The target is dihydropteridine reductase from Nematoda.

Target sequence: MKQSLWTSFISCRLAALFLSKDGLLVLTGAASAIKPSPGMIGYGVAKSAVHHLTKNMALPESGLPEHATVVAILPVMLDTKANRQSIPDGDISSWTPLKFVSDLVFDWAAEKIKRPNSGSLIQLITADNKTVLETCDR

Starting minibinder sequence: MTEEEAEELKERIIDLIDEASENGEDYIDLLNKSSVKIVLSYPMGPSGGSYGFTDEQREKYEELYKIAYESDDSDEIKIYKIFNL

A model of the two together, with the target as the first chain:
Amino acid sequence: MKQSLWTSFISCRLAALFLSKDGLLVLTGAASAIKPSPGMIGYGVAKSAVHHLTKNMALPESGLPEHATVVAILPVMLDTKANRQSIPDGDISSWTPLKFVSDLVFDWAAEKIKRPNSGSLIQLITADNKTVLETCDR
Amino acid sequence: MTEEEAEELKERIIDLIDEASENGEDYIDLLNKSSVKIVLSYPMGPSGGSYGFTDEQREKYEELYKIAYESDDSDEIKIYKIFNL
């Protein structure tokens, strides 16, 4: 079983034990796992399992605290130092800024913006220096 | 929460994602000092972030980590133990 799936299981259990009422659990999927990815079968399967886990944790029987929200973010390409080093000629206007992610997670947690329904998979799509959110079903 | 505390939490999220990506490591962050409002899971590798963990939370994380990564149990038994301990 892939490393990222075990971390997600541990995160779910820690949230069940320690997340406060009205808290936010954020899991990380991948936009590339929305459809089959033959060249990255193991990665795609592990991230698809994270997407399914997100939906399961939203069920009342999951053990999360009252009014908690679980959401998966599905990045395509984040503007990290590692990605800049690996792709120095990359089109940064299509990479999602880390500040956008931190603002999003914080604003959801603080309820400065309306949270997605619990169990939602939220794709981060960046083009021309603008990032939009798309809810995915899979 | 003060505006300064909010900016500190946002900076931790940025740093966590950048560090996880650079090192290829899994991070888990309990992003609240007064109560856990956010559990952020950014799985890239074998270790998790520890900011905001009380001693109790860290002890539990280490127990779960051993079940997941250091036991000889089948995957099914590991999952059962993680969700029931």

Structures and outcomes alike are computed predictions, with no laboratory measurement behind them.

The first variant changes the binder from L to E at position 40, N to L at 84 and L to Y at 85. L40, on the second strand, rests against target V26, while N84 grazes target R13 and L85 hydrogen-bonds to it through the backbone. The variant is a poorer predicted binder. The binder repositions, E40 and L84 find no lasting partner, and Y85 only brushes R13. A charge facing the nonpolar V26 is a plausible cause.

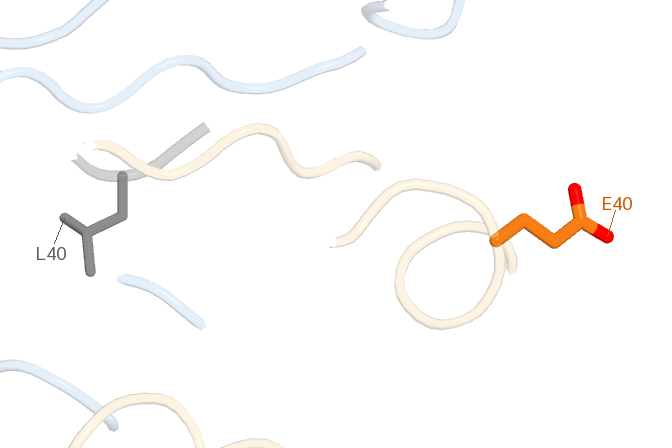
L to E at position 40, with the old binder overlaid on the new pose, the old side chain gray, the new one orange and no target residue (blue elsewhere) near enough to draw. Here and below, any dashes link polar atoms that lie close in one sampled model; only those that persist from model to model count as bonds in the text.

The next substitutions are A to M at position 6, I to N at 28 and A to F at 68. The original residues touch target F106, T7 and I10, and W6, respectively. This is a much poorer predicted binder. F68 reaches target W6, F9 and I10, but N28 has no stable contact, and the binder moves, losing first-helix contacts with target L98, S102 and F106. That disruption probably outweighs the gain.

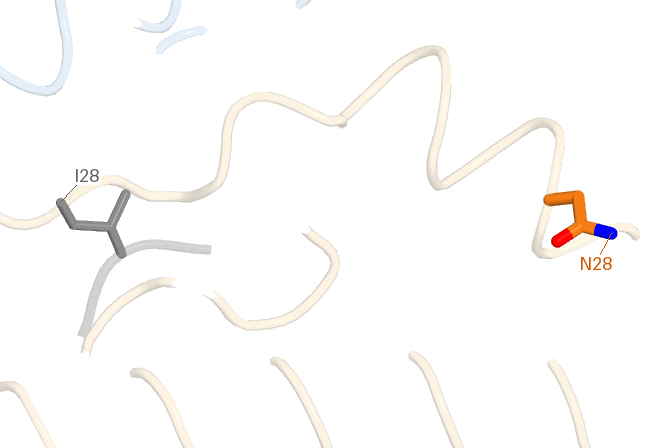
I to N at position 28, with the old binder overlaid on the new pose and no target residue within drawing range.

P to L at position 43 is paired with Y to R at 61. P43 meets target S4, and Y61, on the second helix, covers target I10 and L14. The result is a comparable predicted binder. In an altered pose, L43 skims target T7 and R61 retains only L14, so neither original side chain seems essential.

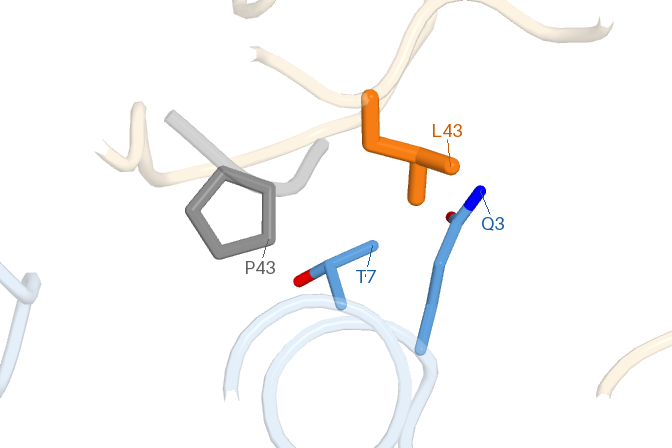
P to L at position 43, with the old binder overlaid on the new pose, beside target Q3 and T7.

Another variant combines S to Y at position 21, I to A at 28 and D to L at 29. S21, on the first helix, touches target T80; on the first strand, I28 touches target T7 and I10, and D29 has no consistent partner. The variant is a better predicted binder and becomes the parent sequence. The binder settles differently, with Y21 against target L78 and T80, A28 making only faint contact, and D26 forming a salt bridge with target K47. L29 pairs its backbone with target V26 and nestles against V26 and V105. Replacing a charge with leucine probably helps the first strand take up a pairing previously made by the second, although no substitution is tested alone.

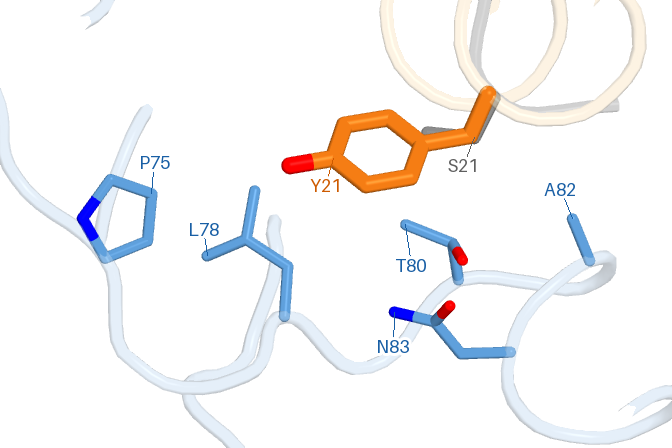
S to Y at position 21, with target P75, L78, T80, A82 and N83.

D to E at position 18 comes with N to H at 32 and L to A at 85. D18 lies against target T80, K81 and L98 and hydrogen-bonds to the K81 backbone, N32 bonds to target S20, and L85 grazes target R13. This is an equivalent predicted binder. E18 reproduces the aspartate's contacts, and H32 keeps a bond to S20 while reaching target L19, so the chemistry is largely conserved.

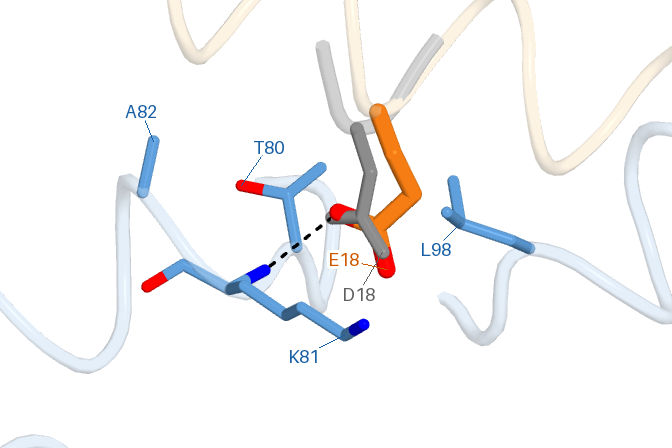
D to E at position 18, with target T80, K81, A82 and L98.

V to P at position 36 is combined with L to A at 85. V36, in a loop, has no persistent contact in the parent sequence, and L85 lies at the fringe of target R13. A better predicted binder results, and both substitutions are carried forward. P36 meets target F106, binder K33 gains contact with target D22, and A85 stays marginal. Proline may stiffen the loop, and it is the likelier contributor because A85 also appears in the preceding neutral variant.

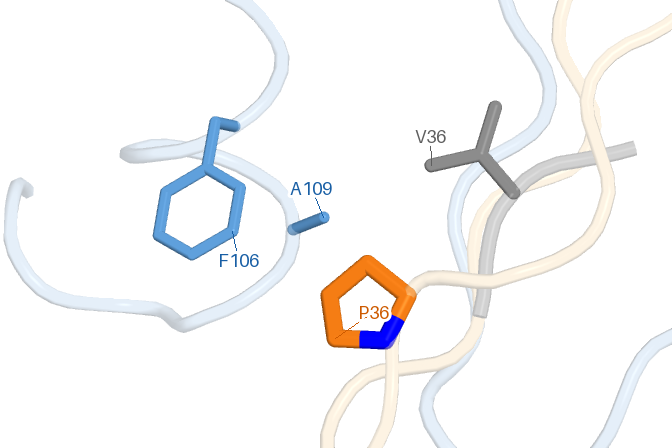
V to P at position 36, with the old binder overlaid on the new pose, near target F106 and A109.

The following variant carries I to W at position 13, L to Q at 30 and Y to K at 61. I13 contacts target S102 and V105, L30 sits among target L14, A15 and L25, and Y61 covers target I10 and L14. It is a poorer predicted binder. W13 trades V105 for F106, and K61 gives up I10. Q30 hydrogen-bonds to the target backbone at S11 and A15, but this may not repay the cost of placing an amide in a nonpolar site.

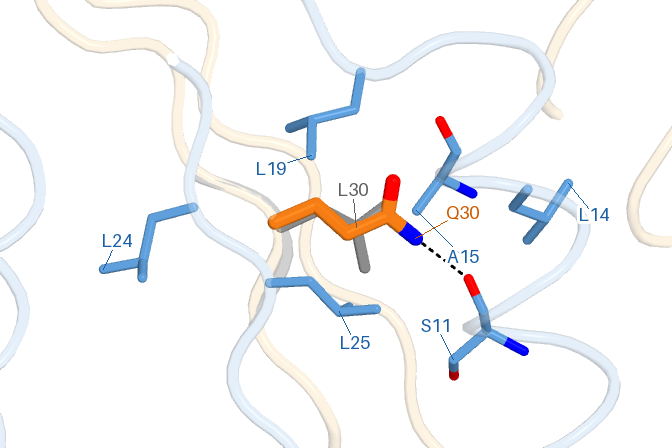
L to Q at position 30, with target S11, L14, A15, L19, L24 and L25.

E to I at position 22 accompanies L to N at 31 and N to D at 32. E22 brushes target A82, L31 pairs its backbone with target L24 and touches L24, V105 and A109, and N32 bonds to target S20. The combination is a poorer predicted binder. I22 remains peripheral, N31 keeps the pairing but loses V105, and D32 loses the S20 bonds. Both strand substitutions plausibly weaken the interface.

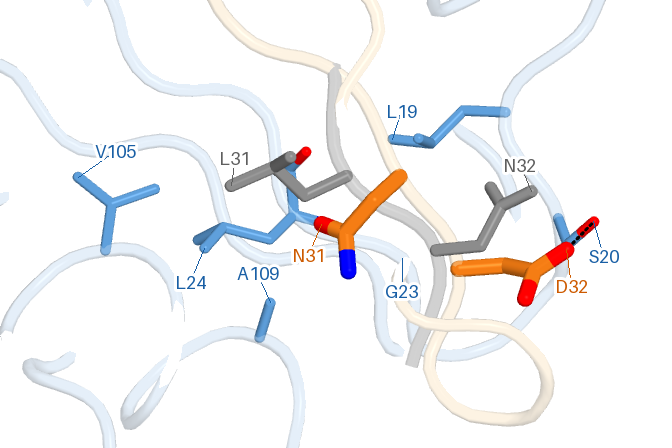
L to N at position 31 and N to D at 32, with target L19, S20, G23, L24, V105 and A109.

A to W at position 28 is tested with D to I at 75. A28 lightly contacts target S11, V26 and L27, and D75, on the third helix, adjoins target W6. The pair yields a poorer predicted binder. W28 reaches target T7, S11 and L14, and I75 retains W6, so the contacts do not explain the decline. Crowding by the tryptophan is one possibility.

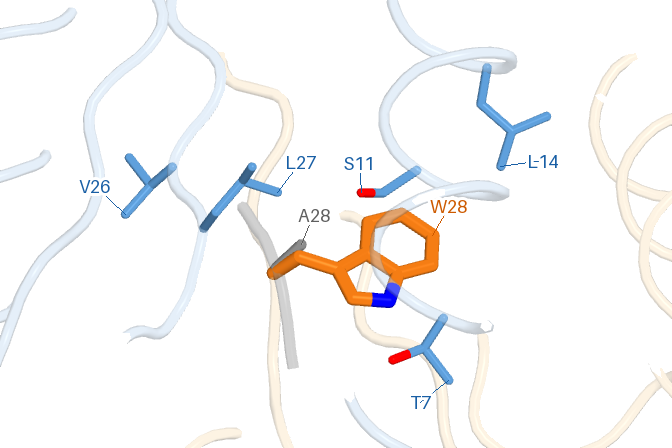
A to W at position 28, with target T7, S11, L14, V26 and L27.

Next come A to M at position 6, L to A at 29 and P to L at 36. A6 and P36 both touch target F106, while L29 pairs with target V26 and leans on V26 and V105. This variant is a poorer predicted binder. M6 retains F106 and L36 moves to target A109. A29 preserves the backbone pairing but loses the side-chain contacts, suggesting that pairing needs nonpolar support, though removing the proline may also matter.

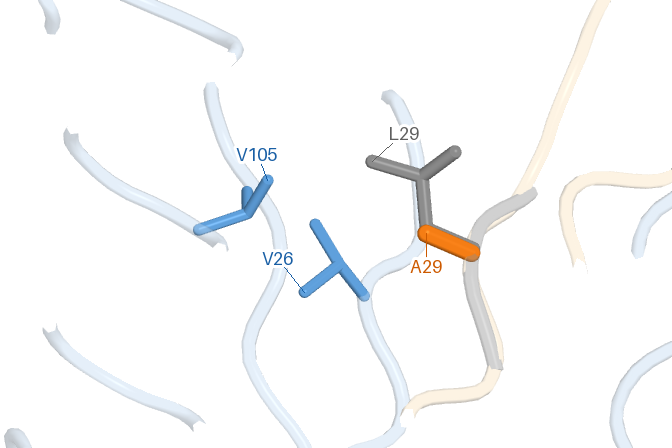
L to A at position 29, with target V26 and V105.

L to Y at position 29 is joined by F to Q at 83. L29 contacts target V26 and V105, and F83, on the third helix, lies against target F9 and C12, with a backbone hydrogen bond to target R13. The outcome is a poorer predicted binder. Y29 keeps the leucine's contacts, whereas Q83 keeps only the bond to R13. Loss of the ring beside F9 and C12 is the more evident explanation.

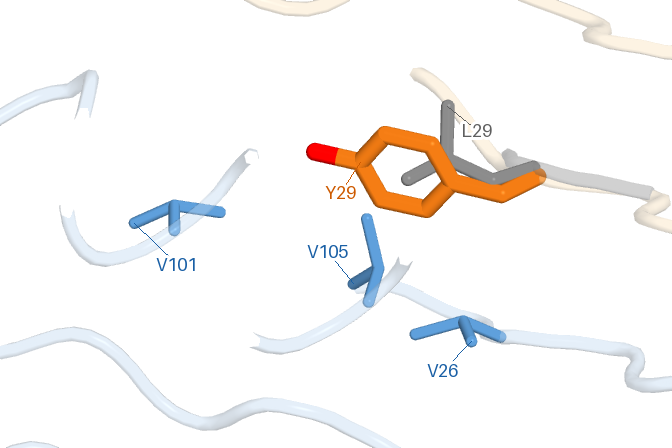
L to Y at position 29, with target V26, V101 and V105.

A further variant has Y to F at position 27 and L to I at 29. Y27 touches target T28 and bonds to it through the backbone, and L29 sits against target V26 and V105. It is about as good a predicted binder as the parent sequence. F27 adds target I73 and L78, while I29 keeps V105 and the backbone pairing but loses side-chain contact with V26. These conservative changes may be individually neutral or may offset each other.

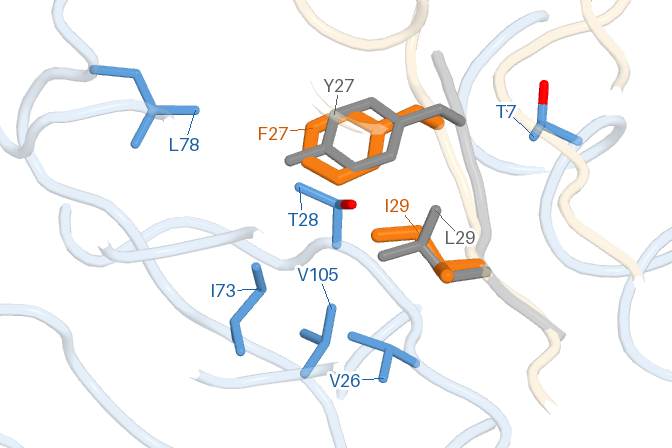
L to I at position 29 and Y to F at 27, with target T7, V26, T28, I73, L78 and V105.

A to F at position 28, L to R at 31 and I to L at 82 are introduced together. A28 skims target S11, V26 and L27, L31 lies among target L24, V105 and A109, and I82 meets target W6 and F9. They produce a far poorer predicted binder. The binder is displaced and loses its strand pairing with target L24 and V26. F28 and L82 make no stable contact, and R31 only grazes target F18 and L19. A charge in the nonpolar site at 31, perhaps with excess bulk at 28, probably unseats the strand.

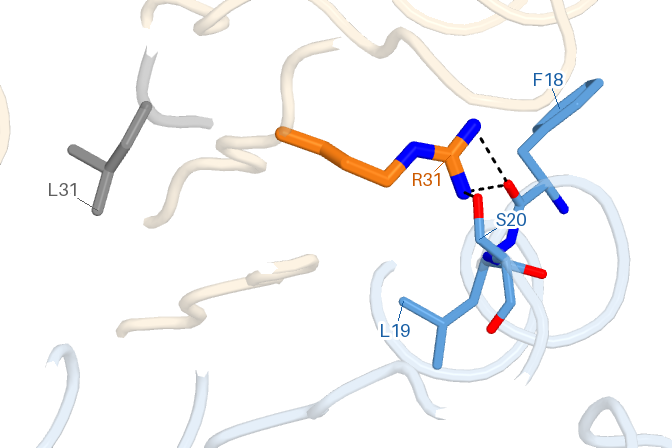
L to R at position 31, with the old binder overlaid on the new pose, near target F18, L19 and S20.

L to F at position 31 is combined with D to N at 75 and F to H at 83. L31 touches target L24, V105 and A109, D75 touches target W6, and F83 engages target F9, C12 and R13. This is a markedly poorer predicted binder. F31 loses V105 but stays paired with L24, while N75 and H83 both disengage. The loosened third helix is a likely cause.

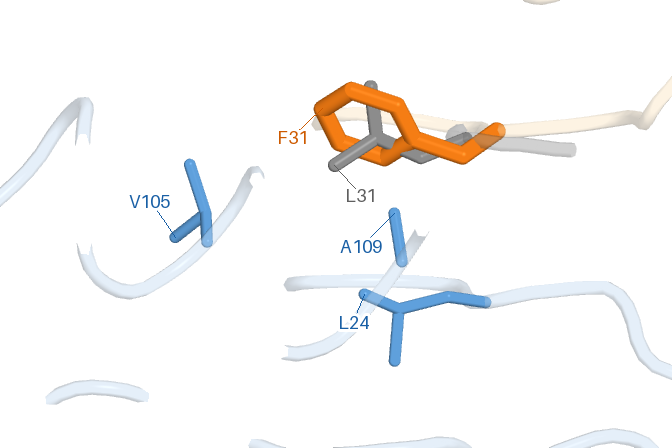
L to F at position 31, with target L24, V105 and A109.

Another set comprises Y to F at position 27, N to F at 32 and P to V at 43. Y27 contacts target T28, N32 hydrogen-bonds to target S20, and P43 has no regular partner in the parent sequence. The variant is a better predicted binder, and all three substitutions are kept. F27 preserves the T28 contacts, V43 is marginal, and F32 spreads over target F18, L19 and S20. Binder D26 and K33 gain hydrogen bonds to target T28 and S20, respectively. Covering the nonpolar F18 and L19 appears more valuable than the asparagine's bonds.

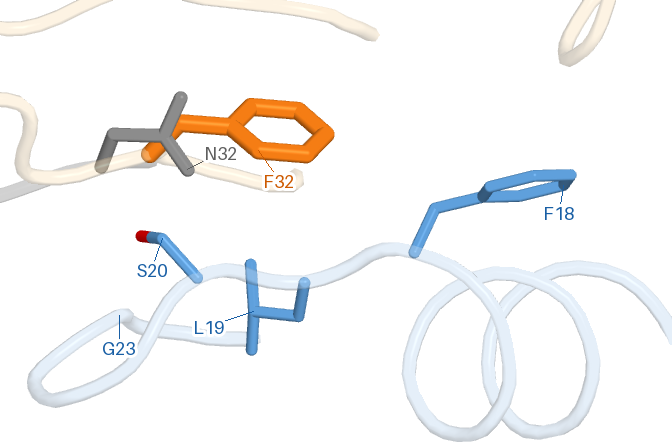
N to F at position 32, with target F18, L19, S20 and G23.

I to V at position 13, D to E at 18 and L to F at 31 follow. I13 contacts target S102 and V105, D18 bonds to the target K81 backbone, and L31 touches target L24, V105 and A109. The result is a similar predicted binder. V13 loses V105, E18 keeps the bond, and F31 retains the leucine's contacts while adding target V26. Phenylalanine can thus be accommodated at 31, which points toward positions 75 and 83 in its earlier variant.

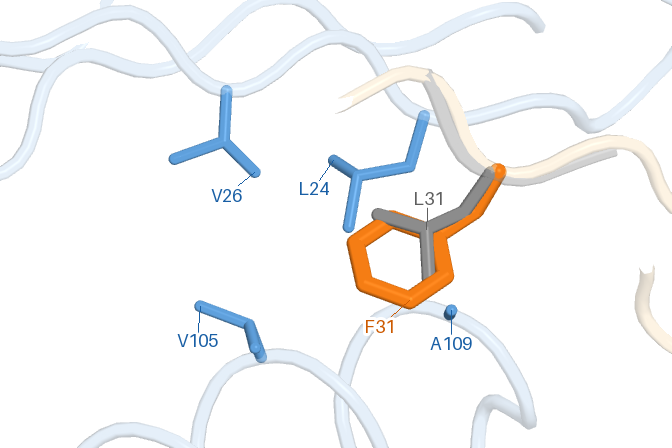
L to F at position 31, with target L24, V26, V105 and A109.

D to E at position 18 is then paired with F to N at 32. D18 bonds to target K81, and F32 covers target F18, L19 and S20. The variant is a much poorer predicted binder. E18 keeps its bond, and N32 bonds to S20 but leaves F18 and L19; the hydrogen bonds from binder D26 to T28 and K33 to S20 also disappear. Since E18 occurs in two neutral variants, the missing phenylalanine is the probable cause.

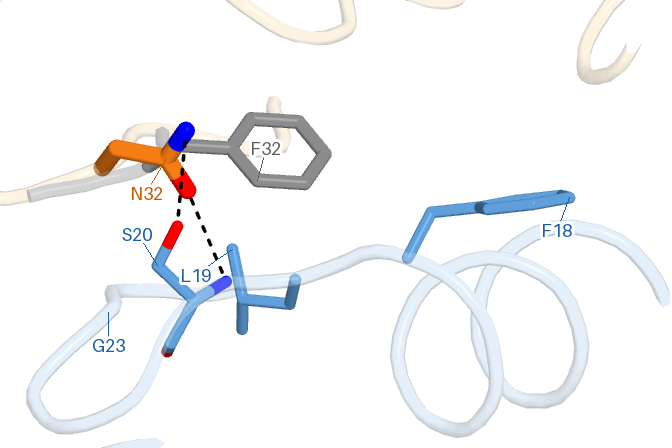
F to N at position 32, with target F18, L19, S20 and G23.

L to V at position 31 comes with K to L at 60 and F to P at 83. L31 contacts target L24, V105 and A109, K60 lies along target L14, L17 and F18, and F83 engages target F9, C12 and R13. Together they give a far poorer predicted binder. L60 keeps the lysine's contacts, but V31 falls short of V105 and P83 disengages. Proline both removes the aromatic ring and may distort the third helix.

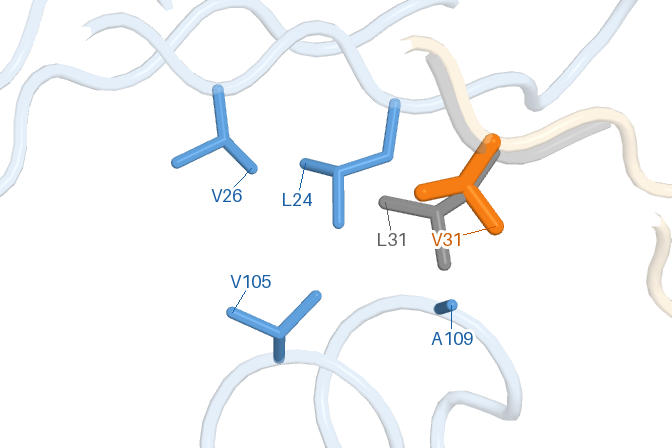
L to V at position 31, with target L24, V26, V105 and A109.

P to E at position 46, Y to M at 69 and I to W at 79 form another variant. P46, in a loop, touches target Q3, Y69 touches target W6, and I79 touches target W6 and F9. It is a substantially poorer predicted binder. Each new residue keeps these partners, and binder F83 loses target C12, which scarcely explains so large a decline. The bulky W79 may disturb the third helix.

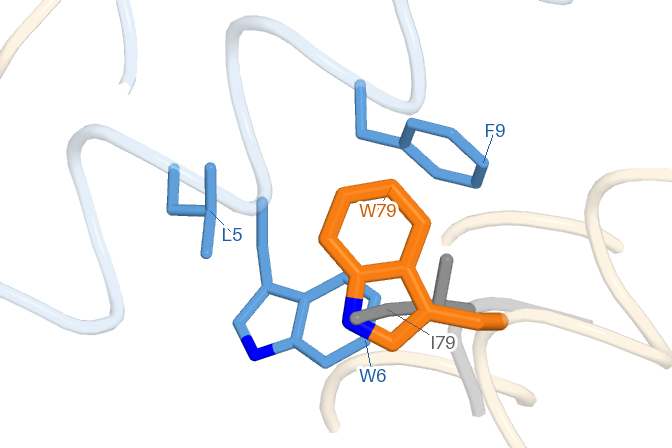
I to W at position 79, with target L5, W6 and F9.

The best design overall is the variant that introduces F27, F32 and V43, inheriting Y21, A28, L29, P36 and A85. It is a far better predicted binder than the starting design, and its interface is modelled with confidence.

Final sequence: MTEEEAEELKERIIDLIDEAYENGEDFALLLFKSSPKIVLSYVMGPSGGSYGFTDEQREKYEELYKIAYESDDSDEIKIYKIFNA

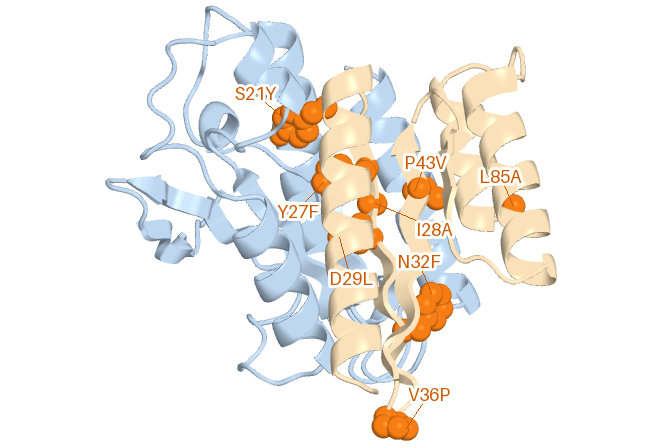
The final complex, with the target pale blue, the binder pale orange and side chains that differ from the start shown as orange spheres.

The predictions favor a binder strand that pairs with target L24 and V26 and supports that pairing with nonpolar side chains. Binder position 29 suits leucine or isoleucine against target V105, position 30 leucine among target L14, A15 and L25, and position 31 leucine or phenylalanine reaching target V105 and A109. The clearest preference is for phenylalanine at 32, over target F18 and L19. Alanine at 28 and proline at 36 accompany improvements.

Helices flank this strand. In the first, binder I13, I14 and I17 line the target surface from L98 to V105, Y21 meets target L78 and T80, and either acidic residue at 18 bonds to the target K81 backbone. The second covers target I10, L14 and F18. In the third, binder I79, I82 and F83 engage target W6, F9 and C12, and every variant replacing F83 is a poorer predicted binder.

Because the substitutions come in groups, individual preferences remain inferences. With that limit, the predictions favor avoiding polar or charged side chains at binder positions 29 to 31, alanine at 29, valine at 31, asparagine or aspartate at 32, large rings at 28 and 79, and loss of the phenylalanine at 83.